A nanobody against a Sphingomonas DUF6894 domain

A surface that mixes hydrocarbon, charge and exposed backbone poses a chemical problem: a binder must cover the nonpolar parts while replacing the water it strips from polar ones. The site studied here, on a DUF6894 domain-containing protein from Sphingomonas sp. BK235, set helical leucine, valine and arginine side chains beside strands and a loop. All structures and binding outcomes below were computed, and none was measured.

Target sequence: MALRFFHLRGVDEVLDQTGCEVDGLDIVRSTALRAARDVMSGDVREGKLDLRLRIDVETQDGAVIYSLPFARAISLFKNAEAA

Starting nanobody (VHH): QVQLQESGGGLVQAGGSLKLSCTASGLTVSDYAMGWFRQIARKKREFVASIVGFRGTTNYLDSVKGRFIISRDDAKNTLYLQMNSLKPEDTAVYYCAASEFYDSKTGRIEPEYWGQGTQVTVSS

A model of the two together, with the target as the first chain:
């Protein structure tokens, strides 16, 4: 178990002041994915989706150990070649 | 399926230069912490250089600082190592490596994926 902080970064910034205890890198990956998708879900309800954002995962001493761009957290499907 | 393919190795005279390339598929080089390691005969693989994080921060083994330059080309999904002022002690198999995880303060990576390696031989 290690305390990790899941920050929203990019054109906006929302820092995780609480953190959560995670047990291993697989949990870091899945937690970051859930955090990114939770933000996107709320944003889509407001009619926006900003893929310039990311989740940065930091240790207690401020080292970034993982970064998940929003573009890598979802799959987008659209018609062939939008003009 | 992640694949890393090195190229650009070969035989070069001391003082010469080589540029190694690593073409990636199944991952995006700008989303991963990327690095070069080398294996000198009968020794463990040694860290050479890394490029990590959103800003592309670079880190180098002390003995190659100022001689080697790591870079990436996002459009070609390719990692490079420009190797200048080569010495016989740089002779090794060079490996491209990738990890989702890194340490932004030290530039250390724990490689999850490896290429097959490319031989660099520096003659006196």
């Amino acid at each position: 178990m290690a305390l990790r902080f899941f920050h929203l970064r990019g054109v906006d910034e929302v820092l995780d002041q609480t953190g959560c205890e995670v047990d291993g890198l697989d949990i870091v990956r899945s937690t970051a994915l859930r955090a990114a998708r939770d933000v996107m879900s709320g944003d889509v309800r407001e009619g926006k989706l900003d893929l310039r954002l990311r989740i940065d995962v930091e240790t207690q001493d401020g080292a970034v150990i993982y970064s998940l761009p929003f573009a890598r957290a979802i799959s987008l499907f659209k018609n062939a070649e939008a003009a | 399926q992640v694949q890393l393919q090195e190229s650009g190795g070969g035989l070069v005279q001391a003082g010469g230069s080589l540029k190694l390339s690593c073409t990636a598929s199944g991952l995006t080089v700008s989303d991963y912490a990327m690095g070069w390691f080398r294996q000198i005969a009968r020794k463990k693989r040694e860290f050479v250089a890394s490029i990590v994080g959103f800003r592309g921060t670079t880190n180098y083994l002390d003995s190659v600082k100022g001689r080697f330059i790591i870079s990436r080309d996002d459009a070609k999904n390719t990692l490079y190592l420009q190797m200048n002022s080569l010495k016989p002690e740089d002779t090794a198999v060079y490996y491209c490596a990738a990890s989702e995880f890194y340490d932004s303060k030290t530039g250390r990576i724990e490689p999850e994926y490896w290429g097959q390696g490319t031989q660099v031989t520096v003659s006196s």

Residues were numbered sequentially along each chain, without an antibody numbering scheme. Each mutant was built on, and compared with, the parent sequence, meaning the best design up to that point. All mutations were in the binder.

1. Y102F/K105H altered CDR3. Tyr102 had packed on target Val64 and Ile65, with hydrogen bonds to Ser67 and, backbone to backbone, Ile65. Lys105 had lain against target Gly62 and Ala63 and hydrogen-bonded to the Asp61 backbone. Predicted binding improved, and the mutant became the parent sequence. Phe102 lost the Ser67 bond, kept the other contacts and added target Tyr66, while His105 rested on Asp61 and Ala63. Closer nonpolar packing may have outweighed the lost hydrogen bonds, although neither mutation was tested alone.

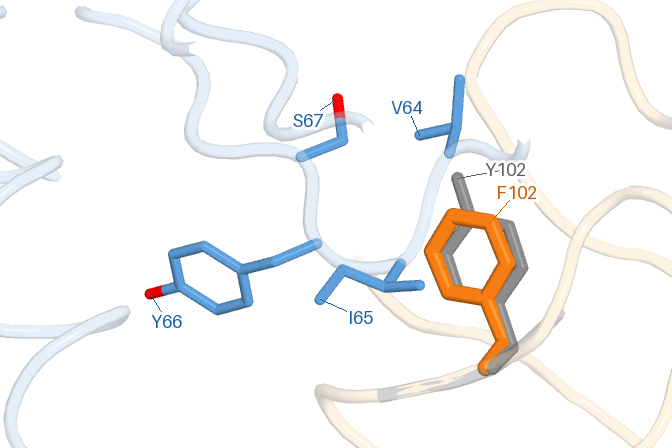
Y102F beside target Val64, Ile65, Tyr66 and Ser67, with the old side chain gray, the new one orange and target residues blue. Only one of the repeated predictions is pictured each time, with dashes for its possible hydrogen bonds; a bond that most other predictions lack is treated as absent in the text.

2. F101I/F102I replaced adjacent CDR3 rings. Phe101 had packed against target Leu25, Val28, Arg29 and Tyr66, and Phe102 along Val64, Ile65 and Tyr66. The mutant greatly underperformed the parent sequence in modelled binding. No reliable pose emerged. Isoleucine is hydrophobic but shorter and β-branched, so it may have lacked the reach and flat face needed at either position.

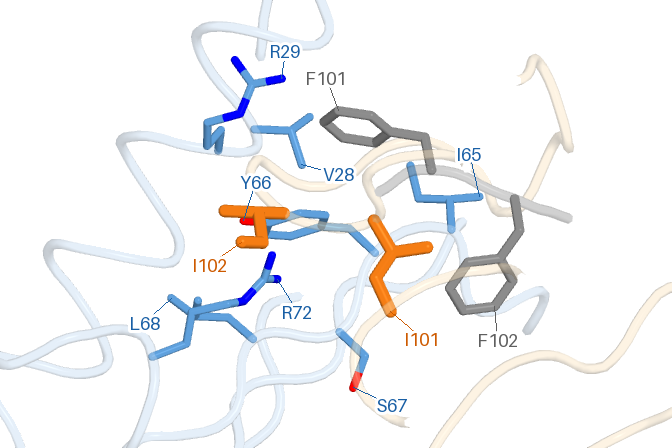
F101I/F102I overlaid on the parent pose, near target Val28, Arg29, Ile65 and Tyr66.

3. F54A/F101I removed the CDR2 ring that lay on target Arg54, together with the ring contacting target Leu25, Val28, Arg29 and Tyr66. Predicted affinity turned out far lower, and the complex could not be modelled with confidence. The recurrence of Ile101 cast suspicion on it, but alanine's inability to cover an arginine could also have contributed.

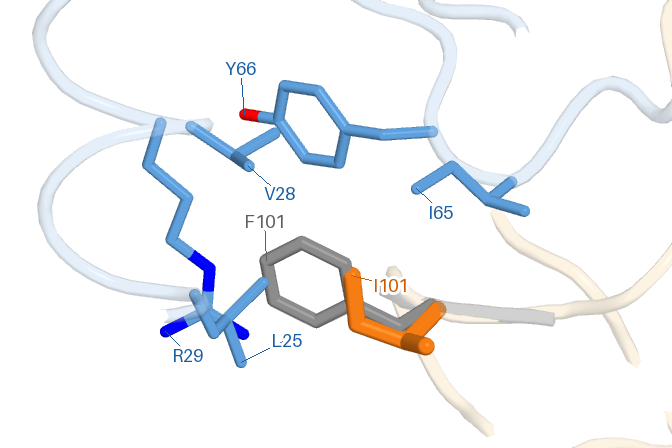
F101I among target Leu25, Val28, Arg29, Ile65 and Tyr66.

4. E100Q/F101S changed Glu100, which in the parent formed salt bridges with target Arg29 and Arg72 and packed on Tyr66, along with Phe101, which met the neighbouring helix. The pair sharply decreased computed affinity and left the binding geometry uncertain. Glutamine cannot form a salt bridge and serine offers little nonpolar surface, so either loss might have been responsible.

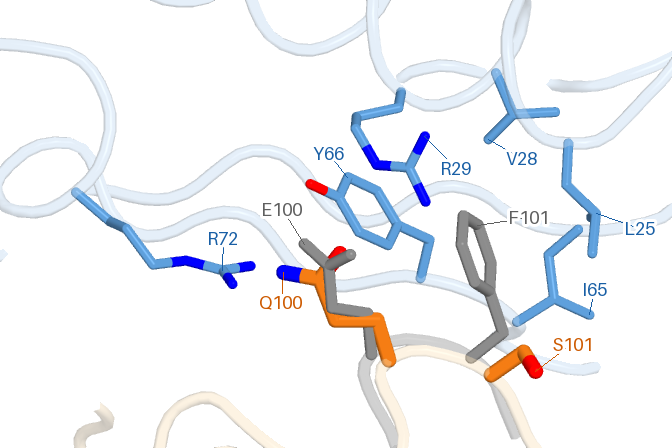
E100Q/F101S overlaid on the parent pose, near target Leu25, Arg29, Tyr66 and Arg72.

5. F102Y/D103W restored a hydroxyl to the ring lying along target Val64 to Tyr66 and enlarged Asp103, which only grazed target Ala63 and Val64. The model pointed to a severe loss of affinity, with no dependable pose. Since the starting design had accommodated Tyr102, tryptophan was the likelier cause, perhaps by distorting CDR3, though it was not isolated.

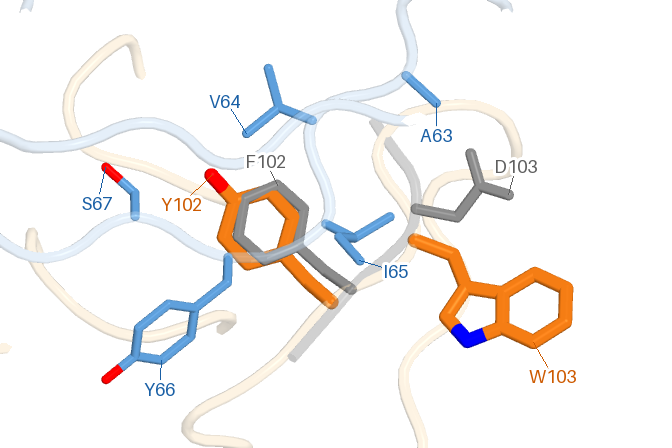
F102Y/D103W overlaid on the parent pose, beside target Ala63 to Ser67.

6. Y32K altered a CDR1 tyrosine that made only slight contact with target Arg72. Predicted binding fell far below that of the parent sequence, and the mutant could not be placed reliably. So light a contact did not explain the loss. Lysine may have been repelled by the arginine, or the ring may have supported the binder's own loops.

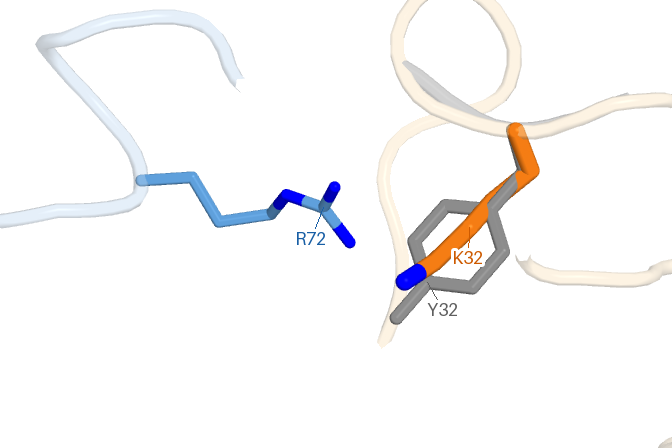
Y32K overlaid on the parent pose, near target Arg72.

7. S104D introduced a charge where CDR3 Ser104 packed on target Val64 and hydrogen-bonded to its backbone, partly through its own main chain. This mutant outperformed the parent sequence in modelled binding and replaced it. Asp104 made the same contacts, which therefore did not account for the gain. A short carboxylate might have accepted a backbone hydrogen bond more effectively or steadied the loop.

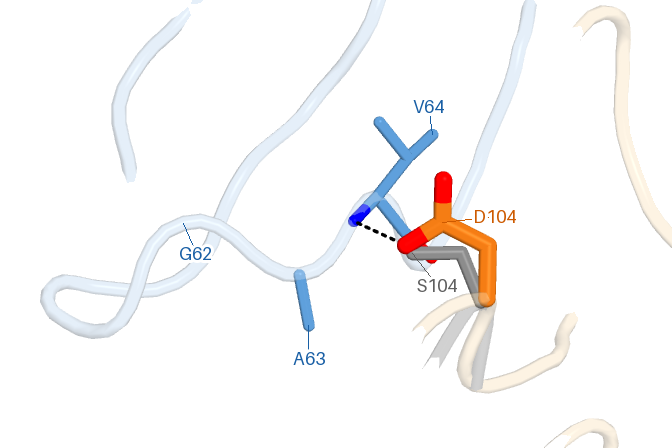
S104D beside target Gly62, Ala63 and Val64.

8. L27H changed a CDR1 leucine that had no persistent contact with the target. Computed affinity was essentially unchanged, and the parent sequence was retained. His27 likewise stayed clear of the target, which probably explained why a more polar side chain mattered so little.

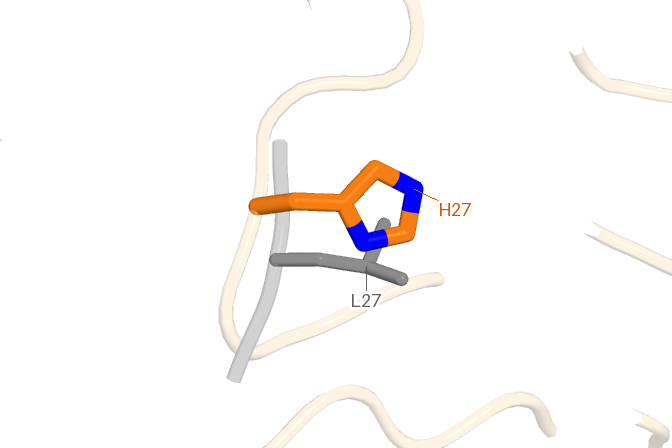
L27H, with no target residue near enough to be drawn.

9. F102L substituted an aliphatic side chain for the ring on target Val64, Ile65 and Tyr66, at the residue whose backbone paired with Ile65. The mutation greatly decreased predicted affinity, and no convincing complex was obtained. Hydrophobicity alone thus appeared insufficient. The flat ring shared by phenylalanine and tyrosine probably covered the strand, and supported the backbone pairing, in a way leucine could not.

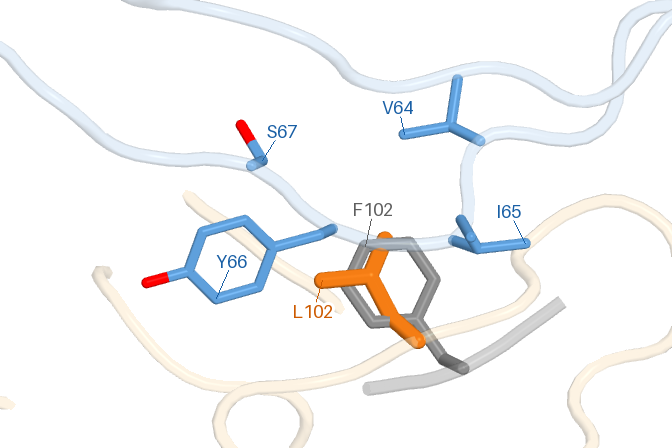
F102L beside target Val64, Ile65, Tyr66 and Ser67.

10. L27H/R55G combined a mutation at the non-contacting Leu27 with removal of the CDR2 Arg55 side chain, which brushed target Gly62 and Val64. The calculation indicated a loss of affinity. Neither new residue held a contact with the target. Because L27H alone had been neutral, R55G was the probable cause, whether by removing a positive charge near acidic target residues or by loosening CDR2.

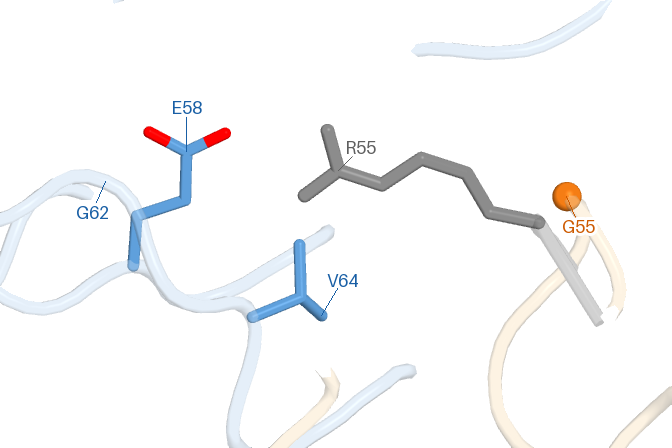
R55G near target Glu58, Gly62 and Val64.

11. D104L replaced the aspartate that packed on target Val64 and hydrogen-bonded to its backbone. Modelled binding was much poorer than in the parent sequence, with no well-defined pose. Unlike serine and aspartate, leucine has no side-chain hydrogen-bonding group, and its bulk may also have pushed the paired backbones apart.

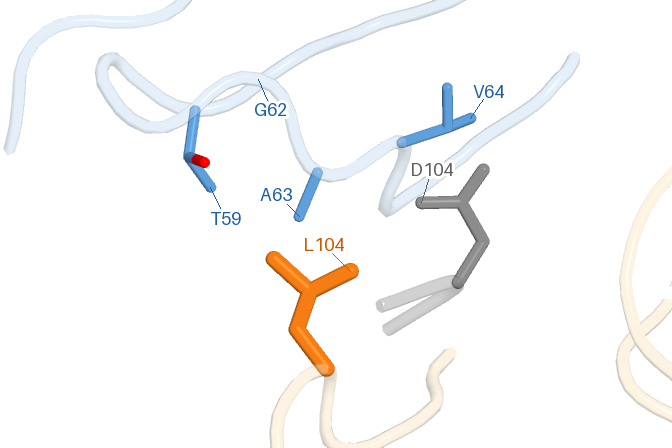
D104L overlaid on the parent pose, near target Thr59, Gly62, Ala63 and Val64.

12. D31S/H105I altered CDR1 and CDR3 together. In the parent, Asp31 packed on target Pro69, while His105 lay on target Gly62 and Ala63 and hydrogen-bonded to the Gly62 backbone. The mutant surpassed the parent sequence in predicted binding and was carried forward. Ser31 touched Ser67 as well as Pro69, Ile105 contacted only Ala63, and binder Tyr32 no longer packed on target Arg72. A small neutral residue may have fitted the strand better, or isoleucine may have suited the alanine methyl group; their contributions were not separated.

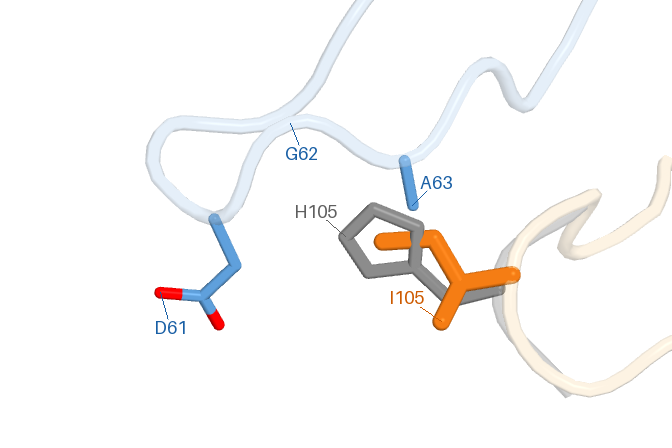
H105I beside target Asp61, Gly62 and Ala63.

13. F102W/D104F enlarged the ring along target Val64 to Tyr66 and put another ring in place of the aspartate bonded to the Val64 backbone. Computed affinity turned out far lower, and the model settled on no trustworthy arrangement. Phe104 plausibly repeated the difficulty seen with leucine, so the tolerance for Trp102 remained unknown.

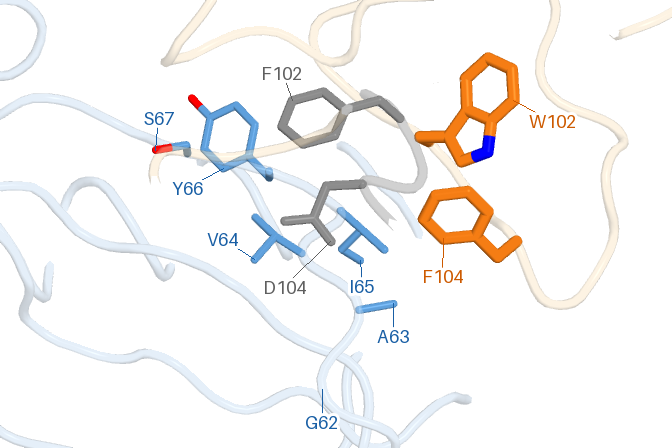
F102W/D104F beside target Gly62 to Ser67.

14. G26D/F54M changed CDR1 Gly26, whose backbone hydrogen-bonded to target Arg72, and Phe54, which by then covered target Arg54, Ser67 and Pro69. The mutations decreased predicted affinity. Asp26 made no lasting contact despite its complementary charge, and Met54 retained only Arg54. Glycine may have permitted a backbone shape that aspartate disfavoured, and methionine probably covered less than a ring; either could have caused the decline.

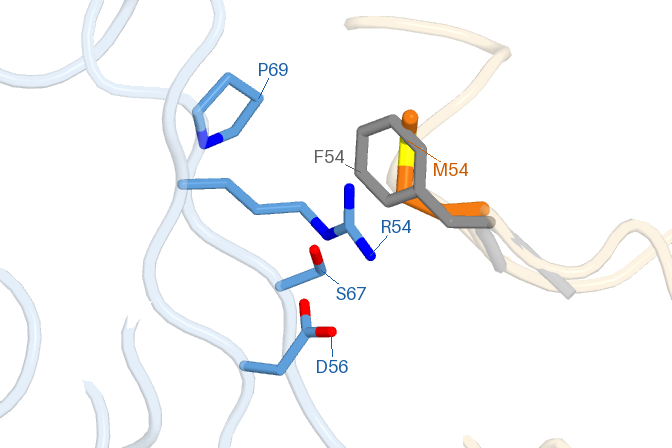
F54M near target Arg54, Asp56, Ser67 and Pro69.

15. G26I/F101L replaced the glycine bonded to target Arg72 and the ring seated against target Leu25, Val28, Arg29 and Tyr66. The prediction was a loss of affinity. Ile26 lost the Arg72 bond, and Leu101 touched only Leu25 and Ile65. Elsewhere, binder Leu27 gained contact with target Ala71, and binder Tyr32 with Arg72. These gains apparently did not compensate, although the cost could not be assigned to one mutation.

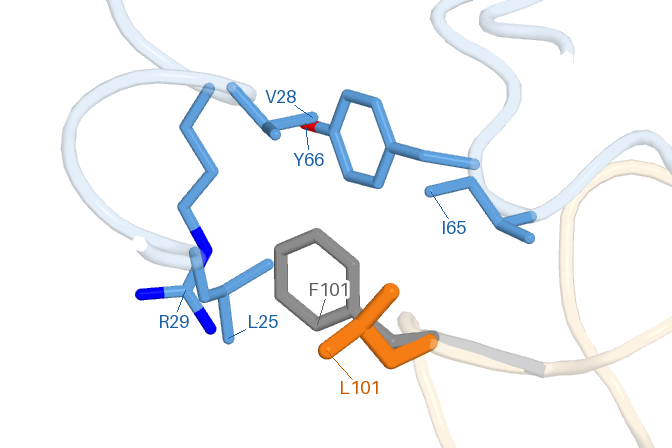
F101L among target Leu25, Val28, Arg29, Ile65 and Tyr66.

16. F101Y/F102L added a hydroxyl to the ring facing target Leu25, Val28, Arg29 and Tyr66, and removed the ring along Val64 to Tyr66. Modelled binding dropped steeply relative to the parent sequence, and no pose was credible. F102L alone had done the same, so the result said little about Tyr101.

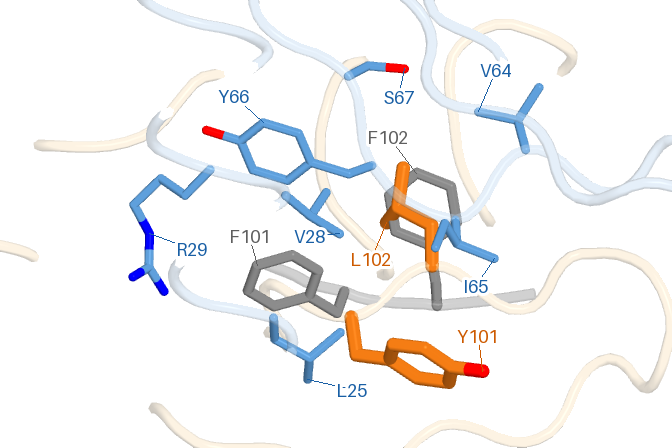
F101Y/F102L overlaid on the parent pose, near target Leu25, Val28, Arg29 and Val64 to Ser67.

The best design overall was mutant 12, which carried D31S/Y102F/S104D/H105I, or K105I at the last position when counted from the start. It had a confidently modelled interface and was predicted to bind far better than the starting nanobody.

Final sequence: QVQLQESGGGLVQAGGSLKLSCTASGLTVSSYAMGWFRQIARKKREFVASIVGFRGTTNYLDSVKGRFIISRDDAKNTLYLQMNSLKPEDTAVYYCAASEFFDDITGRIEPEYWGQGTQVTVSS

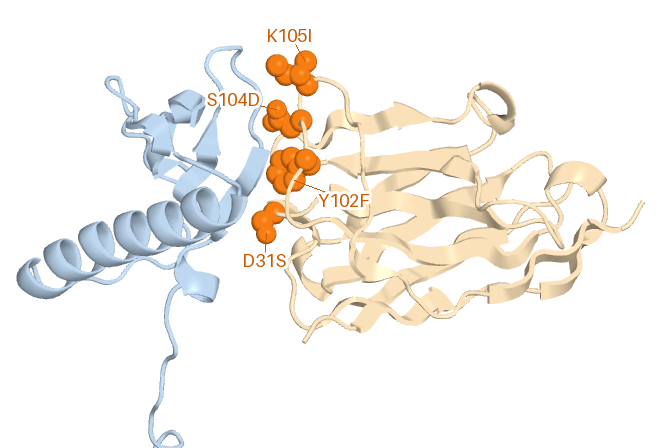
The final complex, with the target pale blue, the binder pale orange and side chains that differ from the start as orange spheres.

The predictions favoured an interface centred on CDR3, with the backbones of binder residues 102 and 104 paired to target Ile65 and Val64. Position 102 called for a flat ring, phenylalanine in the best design, and position 104 for a short polar side chain, aspartate over serine. Phe101 filled the patch formed by target Leu25, Val28, Arg29 and Tyr66, while Glu100 supplied a counter-charge for Arg29. Every mutant lacking either fared worse, though always with another mutation present.

Around this core, the predictions favoured keeping binder Tyr32 and Arg55, the latter hydrogen-bonded to the target Gly62 backbone in the final model. Support from paired mutations extended to Gly26 at target Arg72, Phe54 across Arg54, Ser67 and Pro69, Ser31 beside Ser67 and Pro69, and Ile105 on Ala63. Binder position 27 tolerated histidine. The clearest changes to avoid were leucine at 102, a bulky hydrophobe at 104 and lysine at 32, followed less certainly by tryptophan at 103, glycine at 55 and loss of the ring at 101.